A tryptophan, with its broad indole ring, is the most distinctive residue of this site on a PhzF family phenazine biosynthesis protein from Pseudomonadota. It sits on a helix near the target's N-terminal strand.

Target sequence: MTTRRFLQLDVFSARPGSGNPLAVVLDAQGLDDAAMQAIARWTKLPETTFVFPAESTHSSYRLRMFSPQKEVPFAGHPSVGTAHAVLEAGLAAPQDGVLVQDGIAGRLPLRVEQRGGNRSIAIRTPRARVAEQVDANDPRLRDALQGWPLGTLPPALMDGGRTWWVVELASEAALRGLQPDWDAIAGLAESTGSMGVFAYARAGAPGANDLAVR

Starting nanobody (VHH): EVQLVESGGGLVRAGGSLRLSCAASLRVFANSDNTAGWFRQDPGKEREFVAAILLAFSLVSYPDSVKGRFTISKDNARNAVYLQMNNLKPEDTAVYYCAVGRGPIISPEDVDYWGQGTQVTVSS

Co-folded model of the target and the binder:
Amino acid sequence: MTTRRFLQLDVFSARPGSGNPLAVVLDAQGLDDAAMQAIARWTKLPETTFVFPAESTHSSYRLRMFSPQKEVPFAGHPSVGTAHAVLEAGLAAPQDGVLVQDGIAGRLPLRVEQRGGNRSIAIRTPRARVAEQVDANDPRLRDALQGWPLGTLPPALMDGGRTWWVVELASEAALRGLQPDWDAIAGLAESTGSMGVFAYARAGAPGANDLAVR
Amino acid sequence: EVQLVESGGGLVRAGGSLRLSCAASLRVFANSDNTAGWFRQDPGKEREFVAAILLAFSLVSYPDSVKGRFTISKDNARNAVYLQMNNLKPEDTAVYYCAVGRGPIISPEDVDYWGQGTQVTVSS
Repeated sequence: MTTRRFLQLDVFSARPGSGNPLAVVLDAQGLDDAAMQAIARWTKLPETTFVFPAESTHSSYRLRMFSPQKEVPFAGHPSVGTAHAVLEAGLAAPQDGVLVQDGIAGRLPLRVEQRGGNRSIAIRTPRARVAEQVDANDPRLRDALQGWPLGTLPPALMDGGRTWWVVELASEAALRGLQPDWDAIAGLAESTGSMGVFAYARAGAPGANDLAVR
Repeated sequence: EVQLVESGGGLVRAGGSLRLSCAASLRVFANSDNTAGWFRQDPGKEREFVAAILLAFSLVSYPDSVKGRFTISKDNARNAVYLQMNNLKPEDTAVYYCAVGRGPIISPEDVDYWGQGTQVTVSS
């Protein structure tokens, strides 16, 4: 392949304006790790994703994610943004409303809904059990959630095949304006054996309620 | 110093084709971080992103308005970047600028070097 499609997106609840920037390389087959890392440095964005054809019928596509410094095993907004890019490019189609990305952290289902001219993509949440519920001031969460405008529900560690800290924010606007400390989230994920933080807001229409974890 | 010289503009009827060329200094192709591309400008408006190519890895990008109709390419032997414009529409009428930057060039602020511009006029 002599050229490779490259996109730069704002990952947001499909509304125009500022969001979390994401770079996507749609035709990544043939790139080695050094090339992907160099491209990620070149983008200067928090994450750059690289899309490969699926290697089995159990997934819709493969992806790798890189920060400018290293490969990242999973990140929520890059997963959502990449799914959008894959759909717009016609590289995969949902089956029963579901795309399955295949990454180094495993397979991740994403729910796709189309209503009018609008597309909604969300990480498909499996039926989950509360593994642990904690006070918002729990010392393990303090650095990761510093400055977050929290909602009324206590944070919970949810286990639905993968474990996530599920955290309610005060509003949809708070969710959109969130500036996560990714190093602190990665530290939380490592110390608790979780994938990171899943943030959501219950006020207003549901959007893609995901935040990346390292 | 980087110098960029555009050619290939002109008058064409709607549905027609043009190929723009940008001759670049040798240093543009030697730097693996360089992105070359094209912007266009209507009078009184800001320059609009049209196409870009990361020279080292041939990563290409286009806005929706030209996707499928325009193709950016490079020629290492001629040290040139091309924009093949097919199925031209009157709204494609603009001054087209060759652009080079270190990193992605999706807005004019990302561009380090501009060409002088070449007029493309698409008549009904």

The structures and effects on binding described here are a computer model's plausible guesses, and none has been measured. Numbering is sequential along each chain, with no antibody scheme.

In the starting model, the tryptophan, target W42, hydrogen-bonds with binder D33 and T35 in CDR1 and touches L54 in CDR2 and P104 in CDR3. Binder F57 and L59 cover nearby nonpolar surface, while S58 and V60 pair with the target's strand. Each mutant is compared with the parent sequence, the best design so far.

## Mutant 1

Q: What do V60→S in CDR2 and G103→S in CDR3 do?

A: They are predicted to be strongly deleterious, so the parent sequence stays. Binder V60 rests against target T3 and makes backbone hydrogen bonds with R4 and F6, while G103 only grazes target W42. The mutant has no reliable binding pose. Serine may support strand pairing less well than valine, but neither mutation is tested alone.

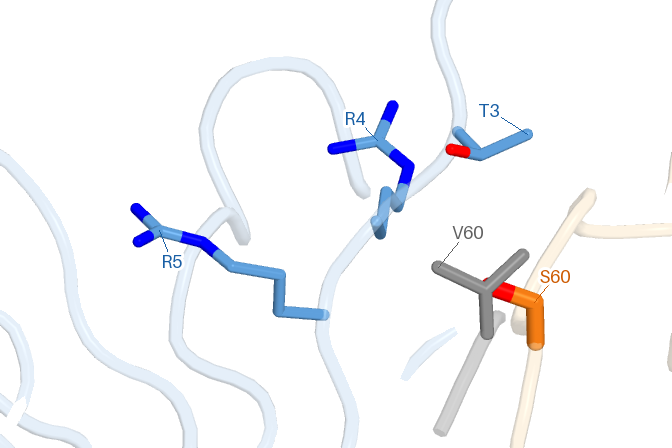
V60→S near target T3, R4 and R5, with the old side chain gray, the new one orange and target residues blue. The close-ups each come from a single predicted structure, whose polar contacts are dashed; only those that persist from model to model count as bonds in the text.

## Mutant 2

Q: How do D33→E in CDR1 and L54→F and S58→N in CDR2 fare?

A: This mutant is expected to be a stronger binder and becomes the parent sequence. E33 loses the backbone hydrogen bond to target W42, but F54 still lies against that ring and binder L59 now reaches it. N58 keeps the backbone bond to target R4 while shifting its packing from T3 to M1. Fuller nonpolar cover of the tryptophan may outweigh the lost bond.

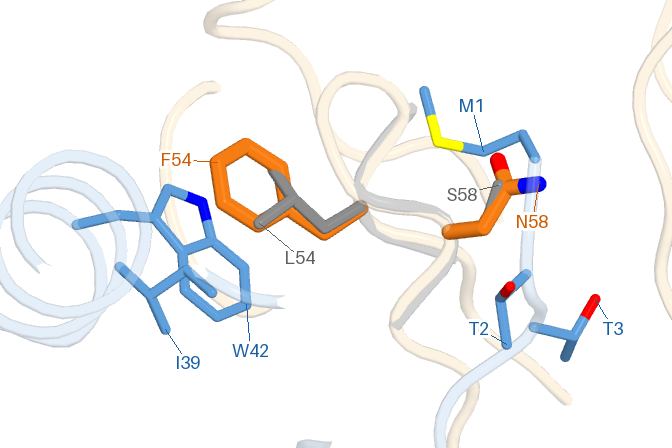
S58→N and L54→F with target M1, T3, I39 and W42.

## Mutant 3

Q: What follows from F57→V and L59→A in CDR2?

A: A much weaker binder is expected, and both mutations are dropped. Binder F57 covers target A35, A38 and I39, and L59 nestles among target R4, F6, V25, I39 and W42. The mutant cannot be placed with confidence, perhaps because smaller side chains leave this largely hydrophobic patch unfilled.

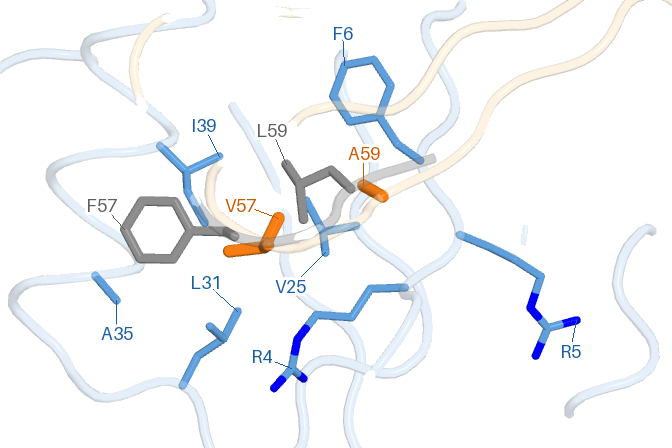
F57→V and L59→A with target R4, F6, V25, A35 and I39.

## Mutant 4

Q: What about V60→L and S61→G in CDR2?

A: The pair is predicted to be strongly deleterious and is not kept. L60 preserves valine's contacts with target T3, R4 and F6, but G61 loses the hydrogen bond that serine makes to the F6 backbone in the parent sequence. The missing hydroxyl and glycine's flexibility may loosen the strand pairing, though leucine could also contribute.

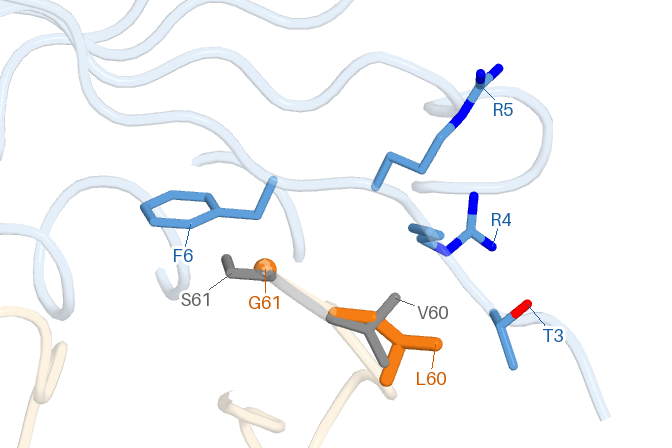
V60→L and S61→G beside target T3, R4, R5 and F6.

## Mutant 5

Q: What is the effect of F54→M and F57→Y in CDR2?

A: Together they are predicted to be beneficial, and both enter the parent sequence. M54 stays against target W42. Y57 holds target A35 and I39 but leaves A38, and binder N58 moves from target M1 back to T3. Flexible methionine may fit the indole well while tyrosine preserves an aromatic face, but the contacts do not clearly explain the gain.

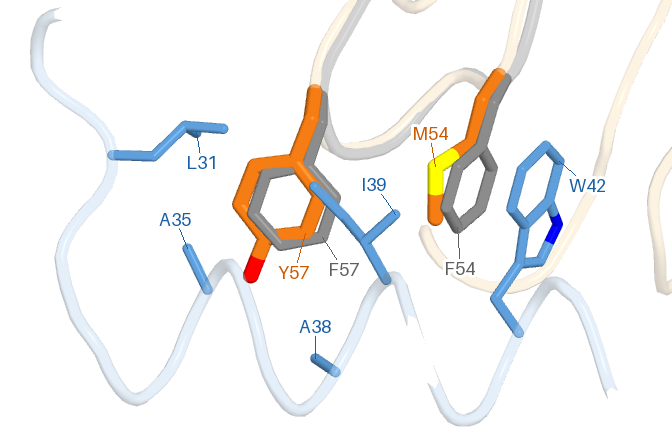
F57→Y and F54→M with target L31, A35, A38, I39 and W42.

## Mutant 6

Q: How does the design respond to G103→N and P104→Q in CDR3?

A: It is expected to be a weaker binder, so the parent sequence stands. N103, like glycine, only brushes target W42 and K44. Q104 keeps target F6 and W42, loses T43 and adds a hydrogen bond to Q8. Elsewhere, binder Y57 gains target A38 and binder T35 loses W42. The new bond may not repay the loss of proline's rigid ring.

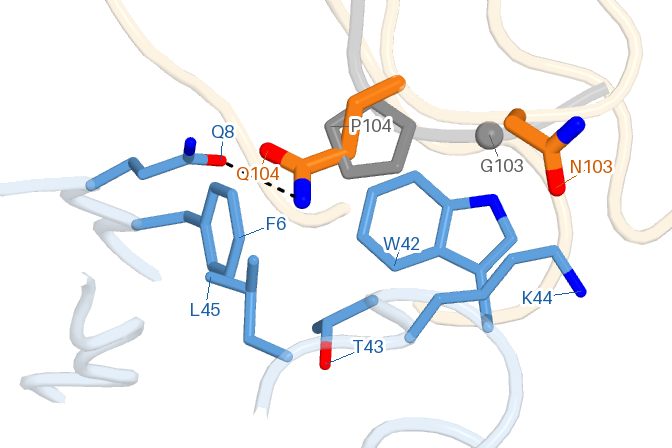
P104→Q and G103→N with target F6, Q8, W42, T43 and K44.

## Mutant 7

Q: What happens with Y57→L and L59→Q in CDR2?

A: The predicted effect is strongly deleterious, and neither is retained. No dependable pose replaces the one in which Y57 lies on the target's helix and L59 sits between helix and strand. Burying glutamine's polar amide there is probably costly, and leucine may not substitute for a flat ring at 57.

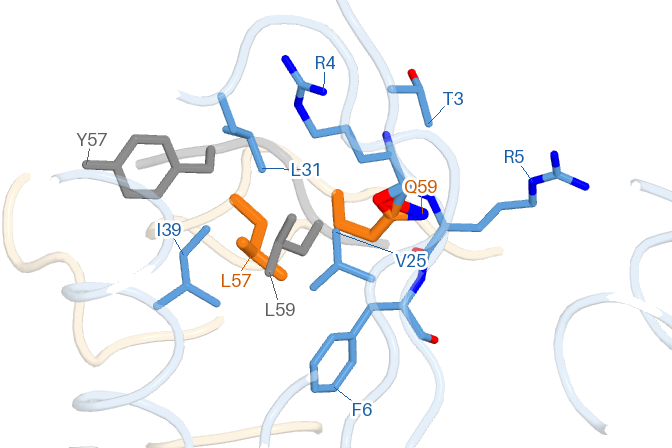
L59→Q and Y57→L with target R4, F6, V25, L31 and I39.

## Mutant 8

Q: What comes of Y57→D, N58→D and S61→L in CDR2?

A: This mutant is expected to be a much weaker binder and is set aside. Its placement is uncertain. In the parent sequence, Y57 meets target A35 and I39, N58 meets T3 and R4, and S61 bonds to the F6 backbone. Aspartate at 57 would bring charge to a nonpolar surface, and leucine's side chain cannot supply serine's hydrogen bond.

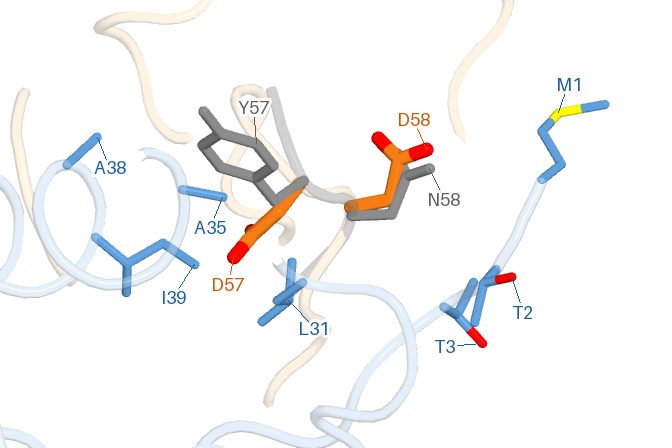
Y57→D and N58→D, overlaid on the parent sequence's pose, with target T3, A35, A38 and I39.

## Mutant 9

Q: How do Y57→R and L59→I in CDR2 fare?

A: They are predicted to be strongly deleterious, leaving the parent sequence unchanged. The model finds no trustworthy pose. Arginine would put a charge where tyrosine meets target A35 and I39. Isoleucine branches closer to the backbone than leucine and may fit poorly among target F6, V25 and I39.

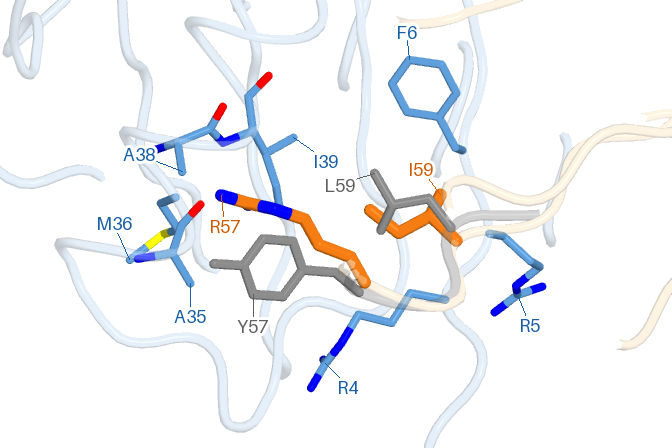
L59→I and Y57→R, overlaid on the parent sequence's pose, with target R4, F6, A35 and I39.

## Mutant 10

Q: What do L59→V in CDR2 and P104→A in CDR3 do?

A: The result is expected to be a much weaker binder and is discarded. V59 keeps most of leucine's partners but loses target V25. A104 loses target F6 and T43, and binder N58 loses target T3. New backbone hydrogen bonds from A104 and G103 to target W42, plus extra packing by binder Y57 and S61, do not compensate. This suggests that filling the nonpolar space matters more.

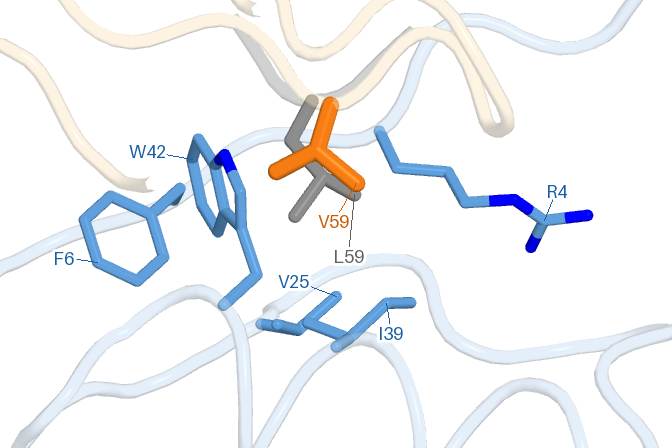
L59→V among target R4, F6, V25, I39 and W42.

## Mutant 11

Q: What about T35→V in CDR1 and Y57→P in CDR2?

A: The combination is predicted to be strongly deleterious and goes no further. No convincing complex emerges. Valine lacks the hydroxyl with which binder T35 can bond to target W42. Proline removes the aromatic ring from target A35 and I39 and may also distort CDR2.

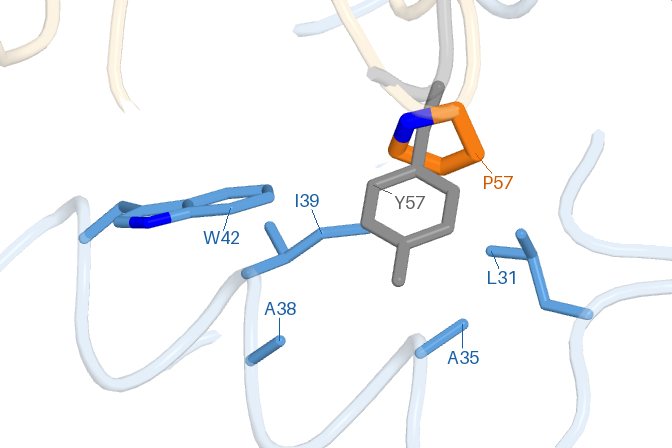
Y57→P with target L31, A35, A38, I39 and W42.

## Mutant 12

Q: What follows from M54→L and N58→G in CDR2?

A: A weaker binder is expected, so M54 and N58 stay. L54 still touches target W42, and G58 keeps the backbone bond to target R4 but loses T3. Binder S61 and P104 both lose their contacts with target F6, which suggests a looser fit along the strand.

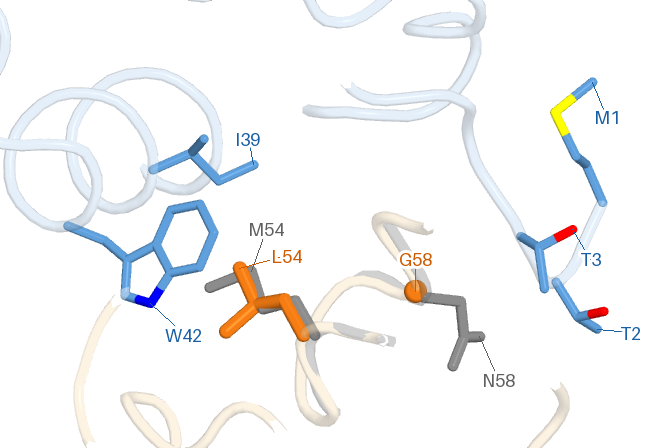
N58→G and M54→L with target M1, T3, I39 and W42.

## Mutant 13

Q: What happens with T35→K, Y57→G and G103→N, one in each CDR?

A: These mutations are predicted to be strongly deleterious, and none is kept. The model cannot settle on a pose. Lysine may crowd target W42 where binder T35 forms a hydrogen bond, and glycine leaves no side chain to cover target A35 and I39. Binder G103 has little contact to lose, though its mutation may matter too.

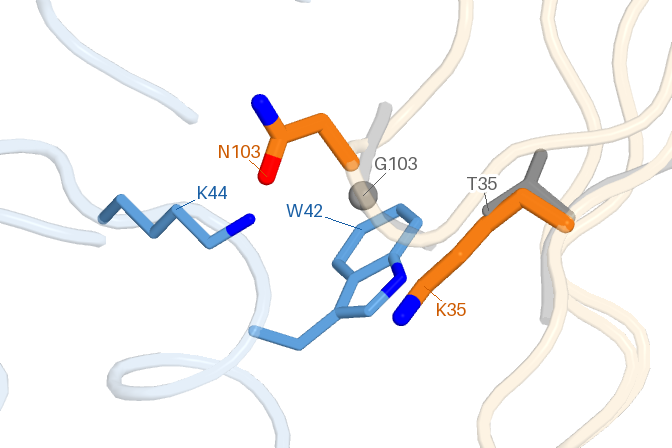
T35→K and G103→N, overlaid on the parent sequence's pose, with target W42 and K44.

## Mutant 14

Q: What comes of E33→M in CDR1 and G103→R in CDR3?

A: The pair is predicted to be beneficial and joins the parent sequence. Where E33 hardly reaches target W42, M33 lies against both A38 and W42 and makes a backbone hydrogen bond to the latter. R103 only skims W42. Binder Y57 gains target L31, while binder T35 loses its W42 contacts. Methionine's nonpolar packing is a plausible cause, although its effect is not separated from arginine's.

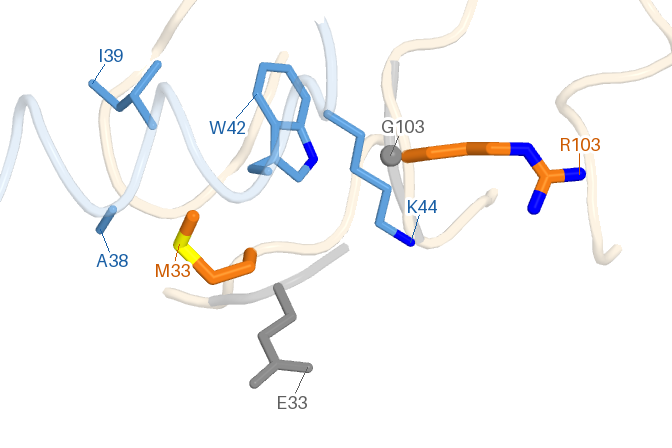
E33→M and G103→R with target A38, I39, W42 and K44.

## Mutant 15

Q: What is the effect of Y57→K in CDR2 and R103→L in CDR3?

A: The mutant is expected to be a much weaker binder and is dropped. It has no reliable pose. Charged lysine is probably a poor replacement for tyrosine against target L31, A35 and I39. The faint contact of R103 with target W42 says little about leucine's share.

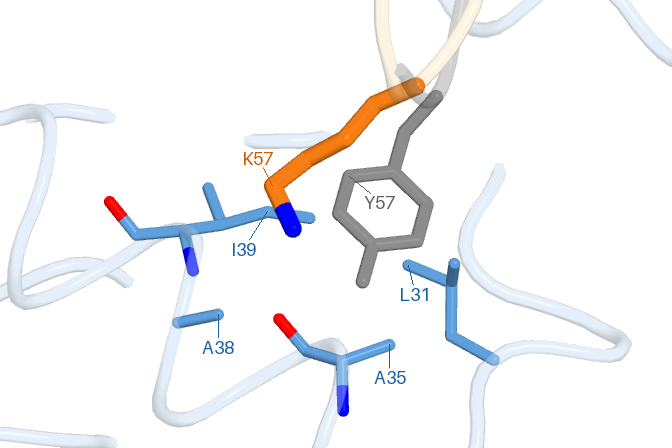
Y57→K, overlaid on the parent sequence's pose, with target L31, A35, A38 and I39.

## Mutant 16

Q: How do M54→I in CDR2 and R103→K in CDR3 fare?

A: They are predicted to be strongly deleterious, and the parent sequence holds. Binder M54 rests on target W42 and R103 grazes it, whereas the mutant cannot be confidently placed. Isoleucine's branch near the backbone might fit badly where leucine, phenylalanine and methionine are accommodated. The contacts do not explain so large an effect from conservative mutations.

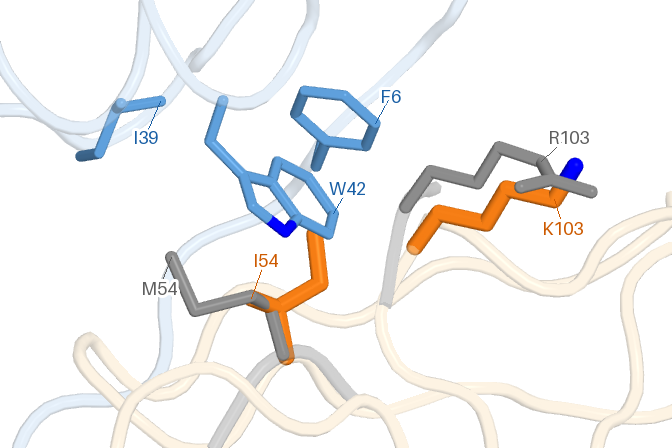
M54→I and R103→K with target F6, I39 and W42.

## Mutant 17

Q: What do Y57→N and V60→L in CDR2 do?

A: A much weaker binder is expected, and neither is adopted. No credible pose is found. Small, polar asparagine probably cannot cover target L31, A35 and I39 as tyrosine does. Leucine can keep the V60 backbone bonds to target R4 and F6, as in mutant 4, but may favor the strand shape less.

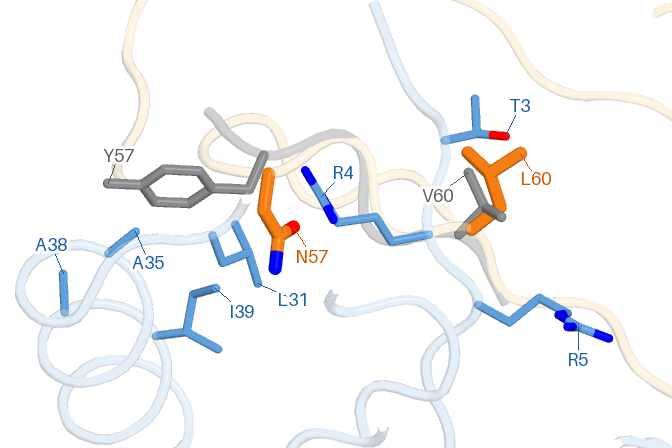
Y57→N and V60→L, overlaid on the parent sequence's pose, with target T3, R4, L31, A35 and I39.

## The resulting design

Mutant 14 is the best overall and is expected to be a much stronger binder than the start. Its net mutations are D33→M, L54→M, F57→Y, S58→N and G103→R.

Final sequence: EVQLVESGGGLVRAGGSLRLSCAASLRVFANSMNTAGWFRQDPGKEREFVAAIMLAYNLVSYPDSVKGRFTISKDNARNAVYLQMNNLKPEDTAVYYCAVGRRPIISPEDVDYWGQGTQVTVSS

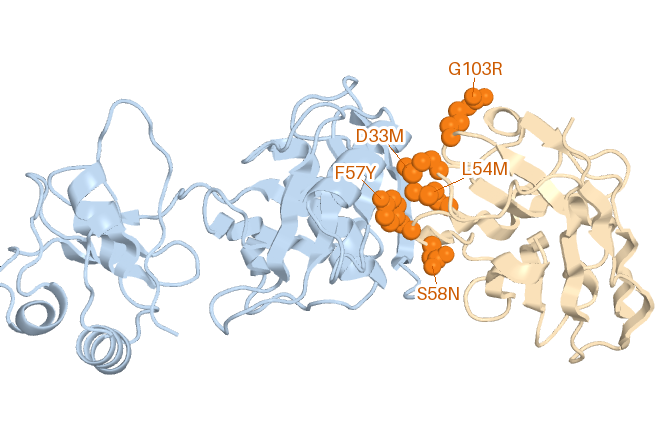
The whole final complex, with the target pale blue, the binder pale orange and side chains that differ from the start as orange spheres.

## What this target wants

Because mutations always come in groups, preferences at single positions are inferences. The predictions favor nonpolar packing around target W42, supplied by flexible methionines at binder 33 and 54 and proline at 104. They also favor an aromatic ring at binder 57 against the helix, and leucine at 59 reaching target F6, V25 and I39. Along the target's strand, binder N58 and V60 provide backbone pairing, and the small, polar S61 bonds to the F6 backbone.

The predictions argue against nonaromatic residues at binder 57, replacing L59 even with similar side chains, glycine at 58 or 61, and giving up V60 or P104. Trading nonpolar packing for extra hydrogen bonds also fares poorly in these models.